The target is the cell division protein ZapA from Eubacteriales.

Target sequence: MCKKNKVIVRIGGREYAVRGTESEEYIHKVAIYVDKKMQELSSKQPPLSISMLAILTAINLADEVIKQKDEIKRLQKELDQLKNTPKAAERERVNVYDIPKKLRR

Starting antibody Fv, numbered sequentially along each chain: VH: QVQLVQSGSEVKKPGASVKVSCKASGYTFTDHSLSWVRQAPGQGLEWMGWIASSSGFAKYGNNLQGRVTVTTDTSTATAYMEVRSLTSDDTAVYYCARYPIAEDETQDVVWGQGTLVTVSS VL: DVVMTQSPLSLPVTLGQPASISCRSSQSLQYSNNDTQLNWFQQRPGQSPRRLIYKVSNRDSGVPDRFSGSGSGTTFTLKISRVEAEDVGIYYCMQAQRYPDTFGQGTKVEIK

Here is the predicted structure of the unmutated complex.
Amino acid sequence: MCKKNKVIVRIGGREYAVRGTESEEYIHKVAIYVDKKMQELSSKQPPLSISMLAILTAINLADEVIKQKDEIKRLQKELDQLKNTPKAAERERVNVYDIPKKLRR
Amino acid sequence: QVQLVQSGSEVKKPGASVKVSCKASGYTFTDHSLSWVRQAPGQGLEWMGWIASSSGFAKYGNNLQGRVTVTTDTSTATAYMEVRSLTSDDTAVYYCARYPIAEDETQDVVWGQGTLVTVSS
Amino acid sequence: DVVMTQSPLSLPVTLGQPASISCRSSQSLQYSNNDTQLNWFQQRPGQSPRRLIYKVSNRDSGVPDRFSGSGSGTTFTLKISRVEAEDVGIYYCMQAQRYPDTFGQGTKVEIK
């Protein structure tokens, strides 16, 4: 069931109507995250227009997303290696006792 | 044209609750939010909280969140503010206010007429 | 919370003379060019508050041009170029930039 919710959110002291299929609670959570990021970025440089601050925020959020996607890929590869090779769980008889390199399992 | 009409004054005993209504007219209720502000006798203004009229999502002043609940009824275009566990420090005039939206910040801030709540034993 | 500190708290003024009210925030309210959510409200005796100025320097509809606002960062000022009898009341600054919204203590303007 795909209904769009209309939610009034507050970002930078301004109220915006946002429509989405997610819960109203989630939409507010997203708005709060954006607001915090915009506030952080606004304090780190000379004043920008509101449109420039929003573009800067979008760039920073996109950077976070790209980095998180890359980390997810890296972790998925590590998980696949552990499933396909019996490494950390087996070798240790390995004598395991704290142990930086052995072990994971 | 835009109006906020609040419920009448109330006298309460310590420990009771009070619920103040704020009826909106002259605009699309769900396109805006409402703020609640109170003023103790002879004192300044204190922001109590904010509610998004469409969703009912609310945020409160940091010292009030345990005792104050703000709600809306979109079918009657009415907001409500409830303060529980009243003390004499809660004696104040309580206001609702509607702020402009980002698309038109030149809109007026509209205030209710205020509701005096007196807490006395 | 951002603390808003007004000065003076009491301001007796002669009719026709200028008045100036200062508001200082405990944290910078800088956000974007000309877009800091710093507002000024007037409360006449026995009335609900009325917004005079929004975003530091923008007058609301129907506000006389003798009222002006300025400032940035942590320091903001409301000026009345020539005080009239109808200007008696209490003036509040309020920030809505950083949750939660906060008001200054108020400045009572009265005719001496």
């Amino acid at each position: 069931m795909c209904k769009k919710n209309k939610v009034i959110v507050r970002i930078g002291g301004r109220e915006y109507a946002v429509r989405g299929t997610e819960s109203e609670e989630y939409i507010h959570k997203v708005a709060i995250y954006v607001d915090k990021k915009m506030q952080e970025l606004s304090s780190k440089q000379p004043p920008l227009s509101i449109s420039m601050l929003a573009i800067l925020t979008a760039i920073n959020l996109a950077d976070e997303v790209i980095k998180q996607k890359d980390e997810i890929k890296r972790l998925q590869k590590e998980l696949d290696q552990l499933k396909n090779t019996p490494k950390a769980a087996e070798r240790e008889r390995v004598n395991v006792y704290d142990i930086p390199k052995k072990l994971r399992r | 044209q835009v109006q906020l009409v609040q419920s009448g004054s109330e006298v309460k005993k310590p420990g009771a609750s009070v619920k103040v209504s704020c009826k909106a007219s002259g605009y699309t209720f769900t396109d805006h939010s409402l703020s609640w502000v109170r003023q103790a006798p002879g004192q300044g203004l204190e922001w109590m909280g904010w509610i998004a009229s469409s969703s009912g999502f609310a945020k409160y002043g940091n010292n009030l969140q345990g005792r104050v609940t703000v709600t809306t009824d979109t079918s009657t275009a009415t907001a409500y503010m409830e303060v529980r566990s009243l003390t004499s420090d809660d004696t104040a005039v309580y206001y609702c206010a509607r702020y402009p939206i980002a698309e038109d910040e030149t809109q007026d801030v509209v205030w209710g007429q205020g509701t005096l709540v007196t807490v006395s034993s | 919370d951002v603390v808003m500190t007004q000065s003076p708290l009491s301001l007796p003024v002669t009719l026709g003379q200028p008045a100036s009210i200062s508001c200082r925030s405990s944290q910078s309210l800088q956000y974007s060019n000309n877009d800091t959510q710093l507002n000024w409200f007037q409360q006449r005796p026995g009335q609900s508050p009325r917004r005079l100025i929004y975003k530091v320097s923008n007058r609301d509809s129907g506000v006389p041009d003798r009222f002006s606002g300025s400032g940035s960062g942590t320091t903001f000022t409301l000026k009345i170029s020539r005080v009239e009898a109808e200007d008696v009341g209490i003036y509040y600054c309020m920030q809505a930039q950083r949750y939660p919204d906060t008001f200054g203590q108020g400045t009572k303007v009265e005719i001496k």

All structures are computed, and each change in binding reflects a model's assessment of the variant's interface, not a measurement.

## Variant 1

VH Thr30Ser shortens a CDR-H1 residue that only grazes target Lys6 and Ile8. For this mutation, predicted binding to the target is steady, and the baseline stays. The model gives no reliable placement for Ser30, so its contacts are unknown. The threonine methyl group probably contributes little.

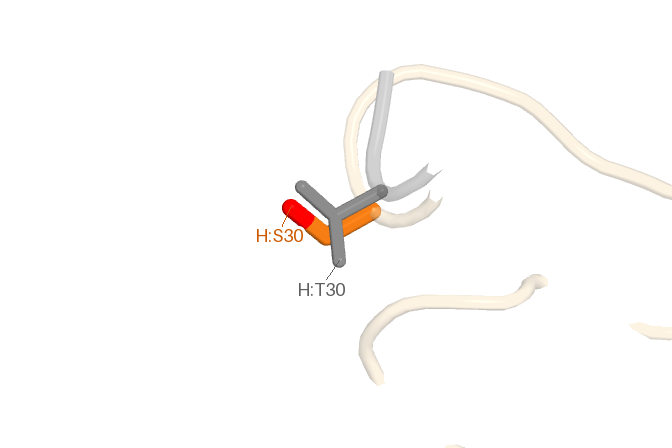
VH Thr30Ser, with no target residue close enough to draw; close-ups show old side chains in gray, new ones in orange and target residues in blue. Throughout, dashed lines are the polar contacts of just the one model drawn; only those that persist from model to model count as bonds in the text.

## Variant 2

VL Gln97Leu replaces a CDR-L3 glutamine in marginal contact with target Gly12 and Gln39. In this variant, the modelled bond with the target is stronger than in the baseline, and Leu97 is carried forward.

The leucine packs against Gly12, and its backbone hydrogen-bonds to Gln39. VL Gln37 trades packing on target Gly13 for a hydrogen bond to the Gly12 backbone, while VL Arg98 stops packing on Gln39. Glycine leaves a loop's backbone exposed, and a nonpolar side chain may cover it better than an amide does.

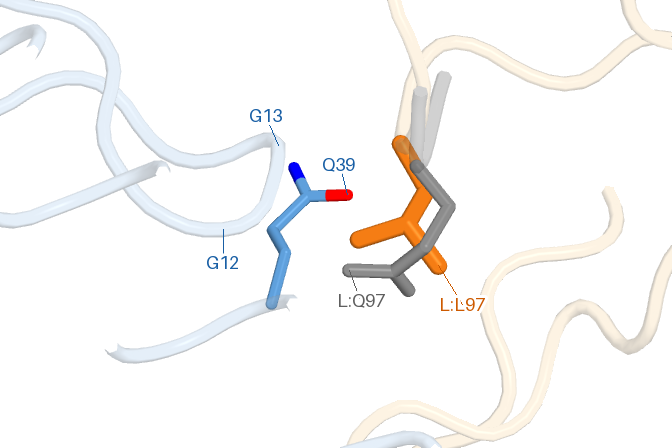
VL Gln97Leu with target Gly12, Gly13 and Gln39.

## Variant 3

The mutations are VH Ala102Val + VL Ser32Tyr + VL Thr36Ile + VL Pro100Thr. In CDR-H3, Ala102 packs against target Arg14 and Tyr16 and shares a backbone hydrogen bond with Glu15. In CDR-L1, Ser32 rests on target Ser49 and Ile50. Thr36 and CDR-L3 Pro100 make no consistent contact.

The combination makes predicted binding much weaker and is dropped. No dependable pose emerges. Larger side chains at two contact positions could cause crowding, or the other mutations could reshape the loops.

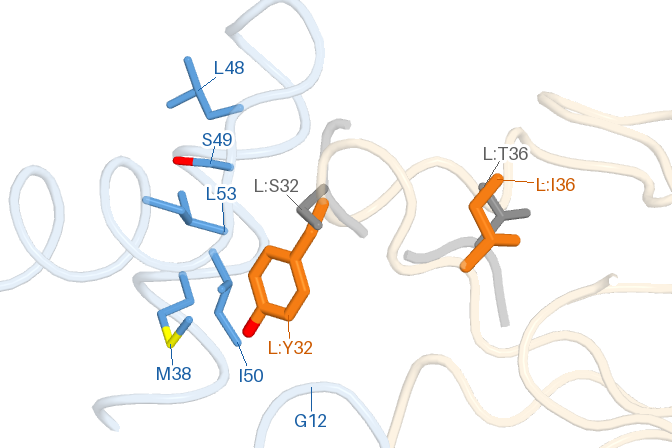
VL Ser32Tyr + VL Thr36Ile with target Gly12, Met38, Leu48, Ser49, Ile50 and Leu53.

## Variant 4

This variant is VH Tyr99Gly + VH Ala102Pro + VH Glu105Asp + VL Asn33Ser. In CDR-H3, Tyr99 packs on target Arg10 and Glu15, Ala102 lies along the Arg14–Tyr16 strand, and Glu105 forms a salt bridge with Arg14. In CDR-L1, Asn33 packs on target Pro47, Leu48 and Ser49, with a backbone hydrogen bond to Leu48.

For this set, computed binding is lower, so the baseline holds. Gly99 loses contact, Asp105 keeps the salt bridge, and VL Ser33 keeps the backbone bond with less packing. Pro102 has no amide hydrogen, and the backbone bond to Glu15 shifts to VH Glu103. That disturbed strand pairing may contribute, though no mutation is isolated.

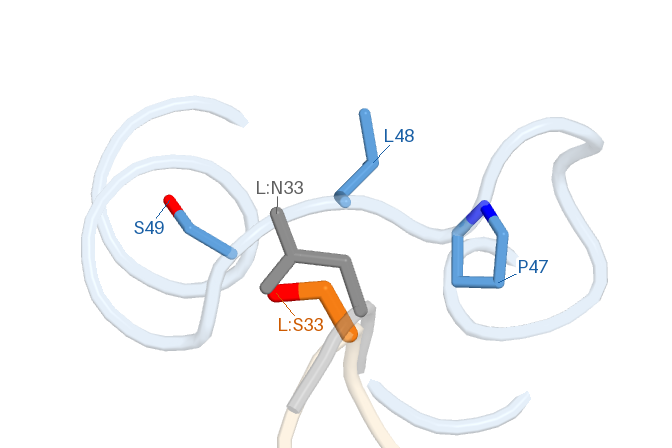
VL Asn33Ser with target Pro47, Leu48 and Ser49.

## Variant 5

VH Ser33Gly removes a CDR-H1 side chain. The serine hydrogen-bonds to target Glu15 through both its hydroxyl and its backbone. In the Ser33Gly variant, the predicted bond with the target is stronger, and this becomes the baseline.

Gly33 keeps the backbone bond, and VH Trp50 in CDR-H2 gains packing on target Ile8, Val9 and Glu15. Removing the side chain seems to let the tryptophan settle against the strands, outweighing the lost hydrogen bond.

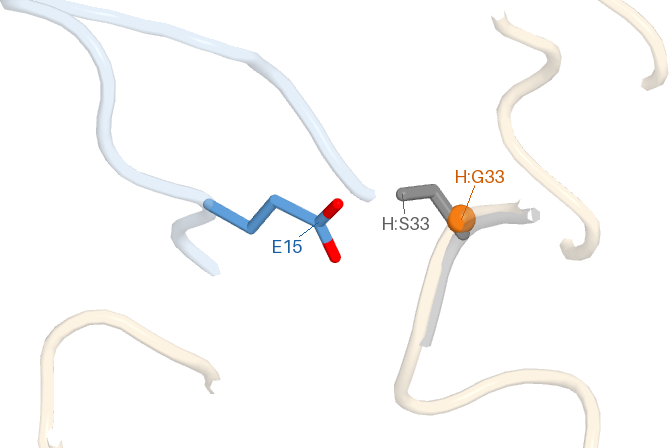
VH Ser33Gly with target Glu15.

## Variant 6

VL Asn33Val puts a nonpolar residue where asparagine meets the target's Pro47–Ser49 loop. The mutation makes modelled binding essentially no different and is not kept. Valine reproduces the packing and the backbone bond to Leu48, suggesting that the side-chain amide is dispensable.

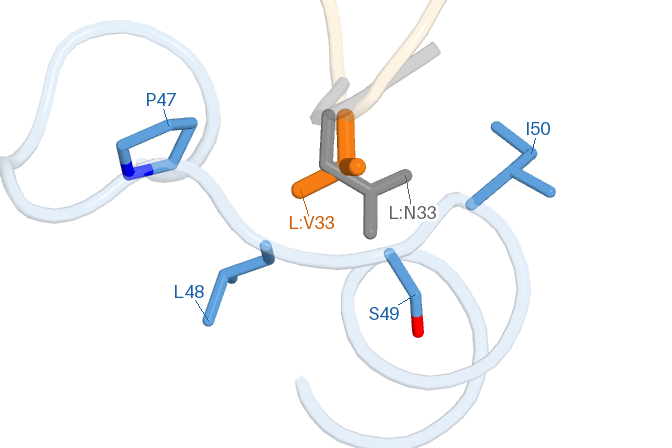
VL Asn33Val with target Pro47, Leu48, Ser49 and Ile50.

## Variant 7

VH Tyr99Trp enlarges a CDR-H3 aromatic that now only brushes target Glu15. For Tyr99Trp, predicted binding is steady, leaving the baseline unchanged. Tryptophan makes equally light contact, so the larger ring apparently fits without finding more target surface.

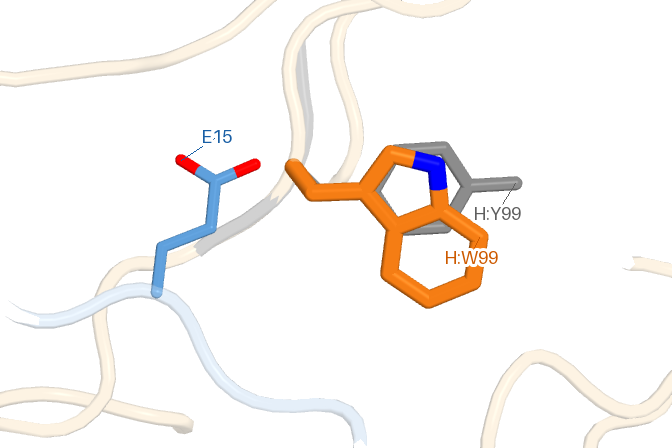
VH Tyr99Trp with target Glu15.

## Variant 8

VL Asp35Ile replaces a CDR-L1 aspartate that forms a salt bridge with target Arg14. In this variant, the computed bond is about as strong as in the baseline, which is retained.

Isoleucine packs on Arg14 and target Ile50, and VL Lys55 no longer sits near the like-charged Arg14. New packing and reduced repulsion may offset the lost salt bridge.

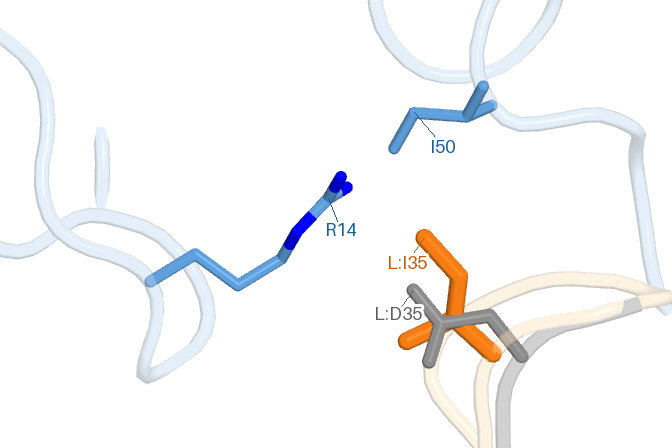
VL Asp35Ile with target Arg14 and Ile50.

## Variant 9

The mutations are VH Tyr99Arg + VH Glu103Tyr + VL Leu97Phe + VL Asp101Ala. Both CDR-H3 residues lightly touch target Glu15. In CDR-L3, Leu97 covers target Gly12 and bonds to Gln39, while Asp101 forms a salt bridge with Arg10.

Together they make predicted binding much weaker, and none is kept. The model cannot place the complex reliably. Removing the acidic partner of Arg10 and crowding Gly12 with a ring are plausible causes, but cannot be separated from the VH changes.

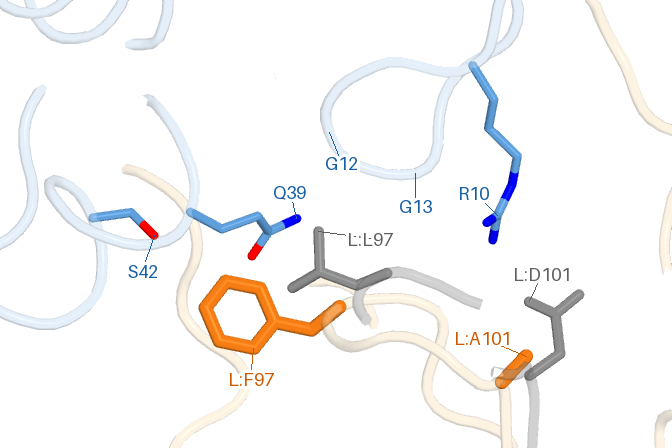
VL Leu97Phe + VL Asp101Ala with target Arg10, Gly12, Gly13, Gln39 and Ser42.

## Variant 10

VL Asn33Asp adds a negative charge at the residue lying against target Pro47, Leu48 and Ser49. For Asn33Asp, modelled binding is steady, and the baseline stands. Aspartate loses the Pro47 contact but keeps the rest, including the backbone bond. This uncharged stretch of the target appears indifferent to the charge.

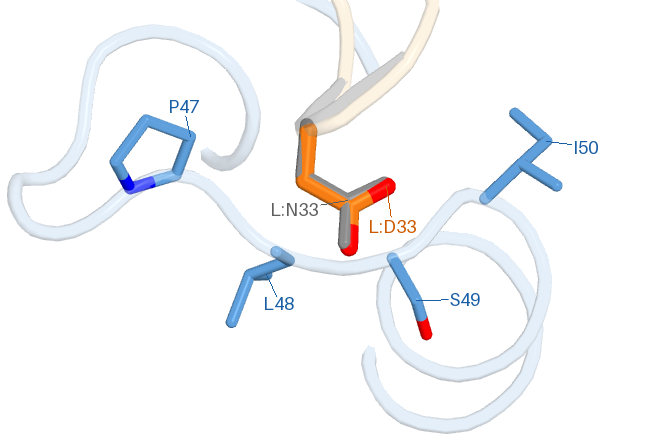
VL Asn33Asp with target Pro47, Leu48, Ser49 and Ile50.

## Variant 11

VL Asn33Ser, now on its own, shortens the side chain packed against that same target loop. In this variant, the predicted bond is about as strong as in the baseline, so asparagine stays.

Serine retains only the backbone hydrogen bond to target Leu48. Valine and aspartate preserve it too, so the main chain probably does the useful work here. This also points toward the VH mutations as the cause of the loss in variant 4, although the baseline has since changed.

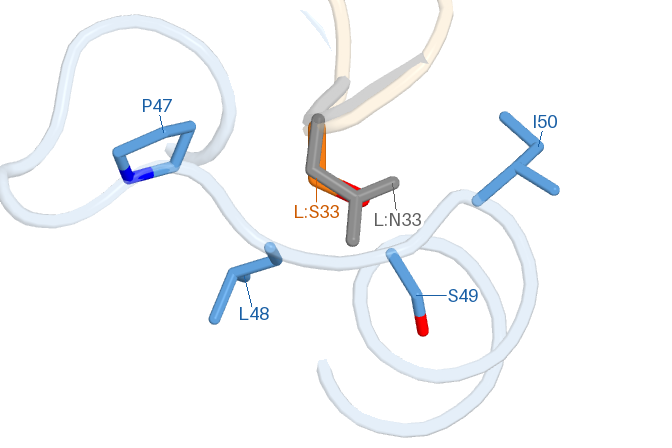
VL Asn33Ser with target Pro47, Leu48, Ser49 and Ile50.

## Variant 12

VL Arg98Tyr replaces a CDR-L3 arginine that, in the current baseline, hydrogen-bonds to Gln39 on a target helix. The mutation makes computed binding weaker and is set aside. Tyrosine packs against Gln39 without the hydrogen bond. This polar patch seems better served by a long, flexible donor than by a rigid ring.

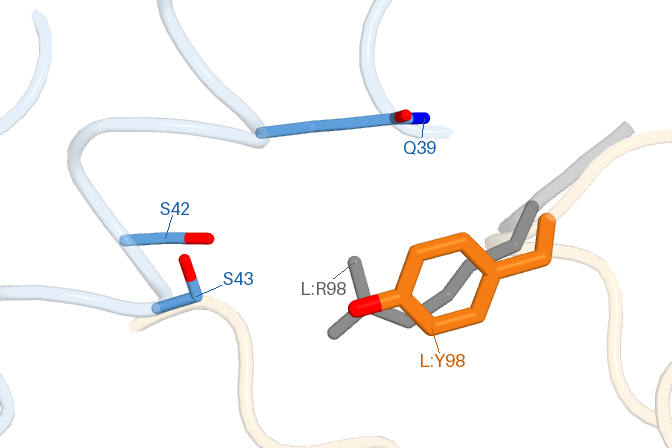
VL Arg98Tyr with target Gln39, Ser42 and Ser43.

## Variant 13

This variant is VH Gly33Ser + VH Tyr99Gln + VH Ala102Val + VL Arg98Tyr. Gly33 and Ala102 bond to target Glu15 through their backbones, Tyr99 grazes it, and Arg98 bonds to target Gln39. For the combination, predicted binding is much lower, and the baseline is kept.

Ser33 bonds to Glu15 through its side chain only, and VH Trp50 loses its packing on target Ile8 and Val9. Tyr98 again lacks the bond to Gln39. Gln99 and Val102 both pack on Glu15, and Val102 keeps its backbone bond. Undoing the glycine gain while repeating an unfavorable mutation may explain much of the drop.

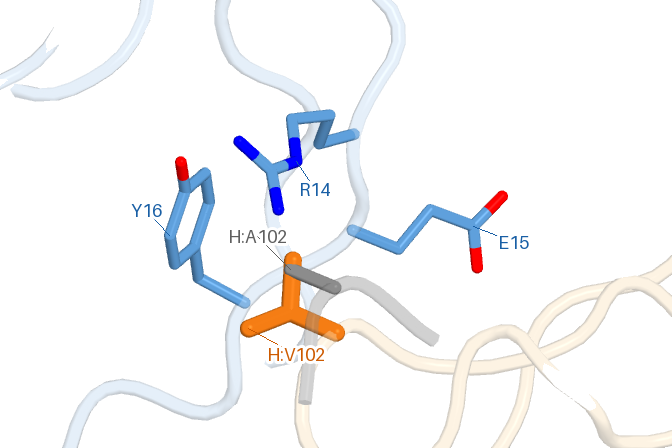
VH Ala102Val with target Arg14, Glu15 and Tyr16.

## Variant 14

VL Leu97Gly removes the side chain covering target Gly12. In this variant, the modelled bond is weaker than in the baseline, and leucine stays.

Glycine keeps the backbone bond to target Gln39, but the Gly12 packing disappears, as do the hydrogen bonds from VL Gln37 to Gly12 and VL Ala96 to target Arg10. New bonds to target Ser42 and Ile50 apparently do not compensate. Together with variant 2, this suggests that leucine's value lies in its side chain.

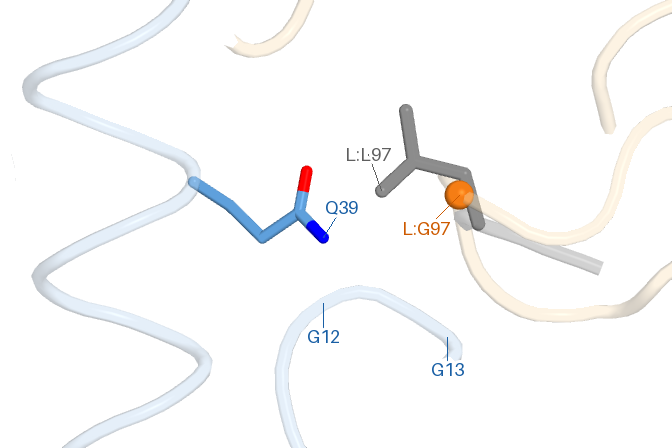
VL Leu97Gly with target Gly12, Gly13 and Gln39.

## Variant 15

VL Tyr31Val shrinks a CDR-L1 residue nestled among target Gly12, Met38, Ser42, Ile50 and Leu53, with its backbone bonded to Ser42. The mutation makes predicted binding weaker and is not carried forward.

Valine only skims these residues and no longer reaches Met38. The bonds from VL Gln37 to Gly12 and VL Leu97 to target Gln39 also vanish. The ring probably fills this largely nonpolar pocket and steadies the neighboring contacts.

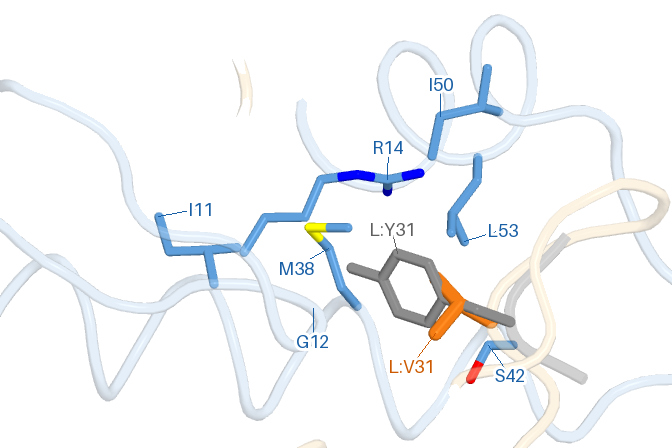
VL Tyr31Val with target Ile11, Gly12, Arg14, Met38, Ser42, Ile50 and Leu53.

## Variant 16

The mutations are VH Tyr99Trp + VL Asn33Val + VL Ala96Arg + VL Tyr99Gly. VH Tyr99 brushes target Glu15, and Asn33 lies on the target's Pro47–Ser49 loop. In CDR-L3, the Ala96 backbone bonds to target Arg10, while VL Tyr99 has no lasting contact. For this set, computed binding is higher, and all four mutations enter the baseline.

Arg96 keeps the backbone bond and adds a salt bridge with Glu15, despite lying near the positive Arg10. VL Arg98 gains a hydrogen bond to target Ser42, and VH Trp50 loses its contact with target Val9. Trp99 and Val33 behave as they do alone, where each is neutral. The salt bridge is an attractive explanation, but Gly99, though it makes no steady contact, could help by changing the loop's shape.

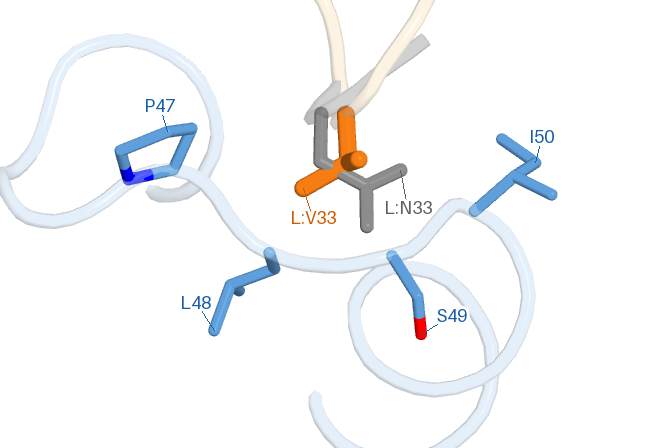
VL Asn33Val with target Pro47, Leu48, Ser49 and Ile50.

## Variant 17

VH His32Tyr changes a CDR-H1 residue in faint contact with target Ile8 and Glu15. In this variant, the predicted bond is about as strong as in the baseline, so histidine remains. Tyrosine touches the same residues just as lightly, suggesting that neither ring contributes much.

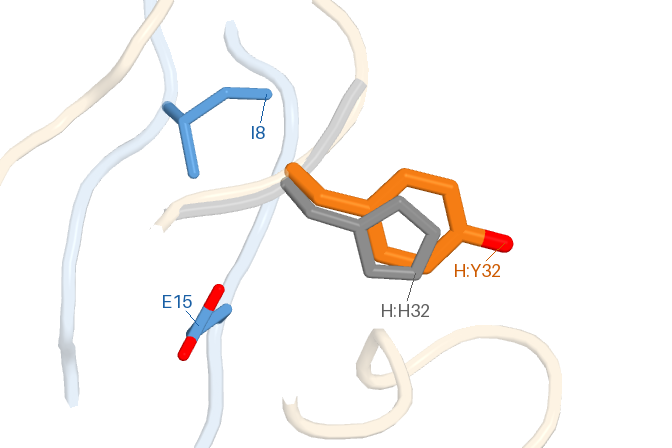
VH His32Tyr with target Ile8 and Glu15.

## What the predictions favor

The best design is variant 16, carrying VH Ser33Gly + VH Tyr99Trp + VL Asn33Val + VL Ala96Arg + VL Gln97Leu + VL Tyr99Gly. Its interface is modelled with confidence, and its predicted binding is much stronger than that of the starting Fv.

Final sequence: VH: QVQLVQSGSEVKKPGASVKVSCKASGYTFTDHGLSWVRQAPGQGLEWMGWIASSSGFAKYGNNLQGRVTVTTDTSTATAYMEVRSLTSDDTAVYYCARWPIAEDETQDVVWGQGTLVTVSS VL: DVVMTQSPLSLPVTLGQPASISCRSSQSLQYSVNDTQLNWFQQRPGQSPRRLIYKVSNRDSGVPDRFSGSGSGTTFTLKISRVEAEDVGIYYCMQRLRGPDTFGQGTKVEIK

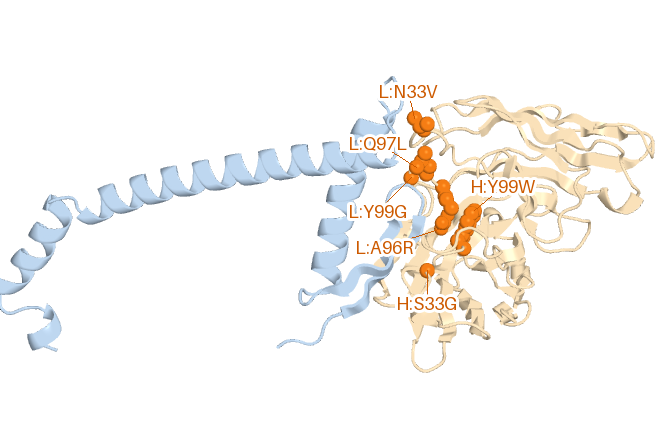
The whole final complex, with the target in pale blue, the binder in pale orange and side chains that differ from the start as orange spheres.

Along the target's strands, the predictions favor a close fit. Glycine at VH 33 appears to leave room for VH Trp50 against target Ile8, Arg10 and Glu15, while VH Ala102 pairs with the Glu15 backbone. The strands' charges are met by VH Asp31 at Lys6, VL Asp101 at Arg10, VH Glu105 and VL Asp35 at Arg14, and VL Arg96 at Glu15. Only Asp35 is tested alone, and nonpolar packing can replace it. VH Ser55 and Phe57 also contact the target helix around His28, but are never varied.

The clearest predicted preferences are in VL: a large aromatic at 31 for the pocket by target Met38, Ile50 and Leu53, leucine at 97 over target Gly12, and a long hydrogen-bond donor at 98 for target Gln39 and Ser42. VL 33 accepts varied side chains that preserve its backbone bond to target Leu48, and the substitutions tried alone at VH 30, 32 and 99 change little.

The predictions argue against shrinking VL Tyr31 or Leu97, placing tyrosine at VL 98, or restoring serine at VH 33. Replacing VH Ala102 or VL Asp101 also warrants caution, although those losses appear only in combination with other mutations.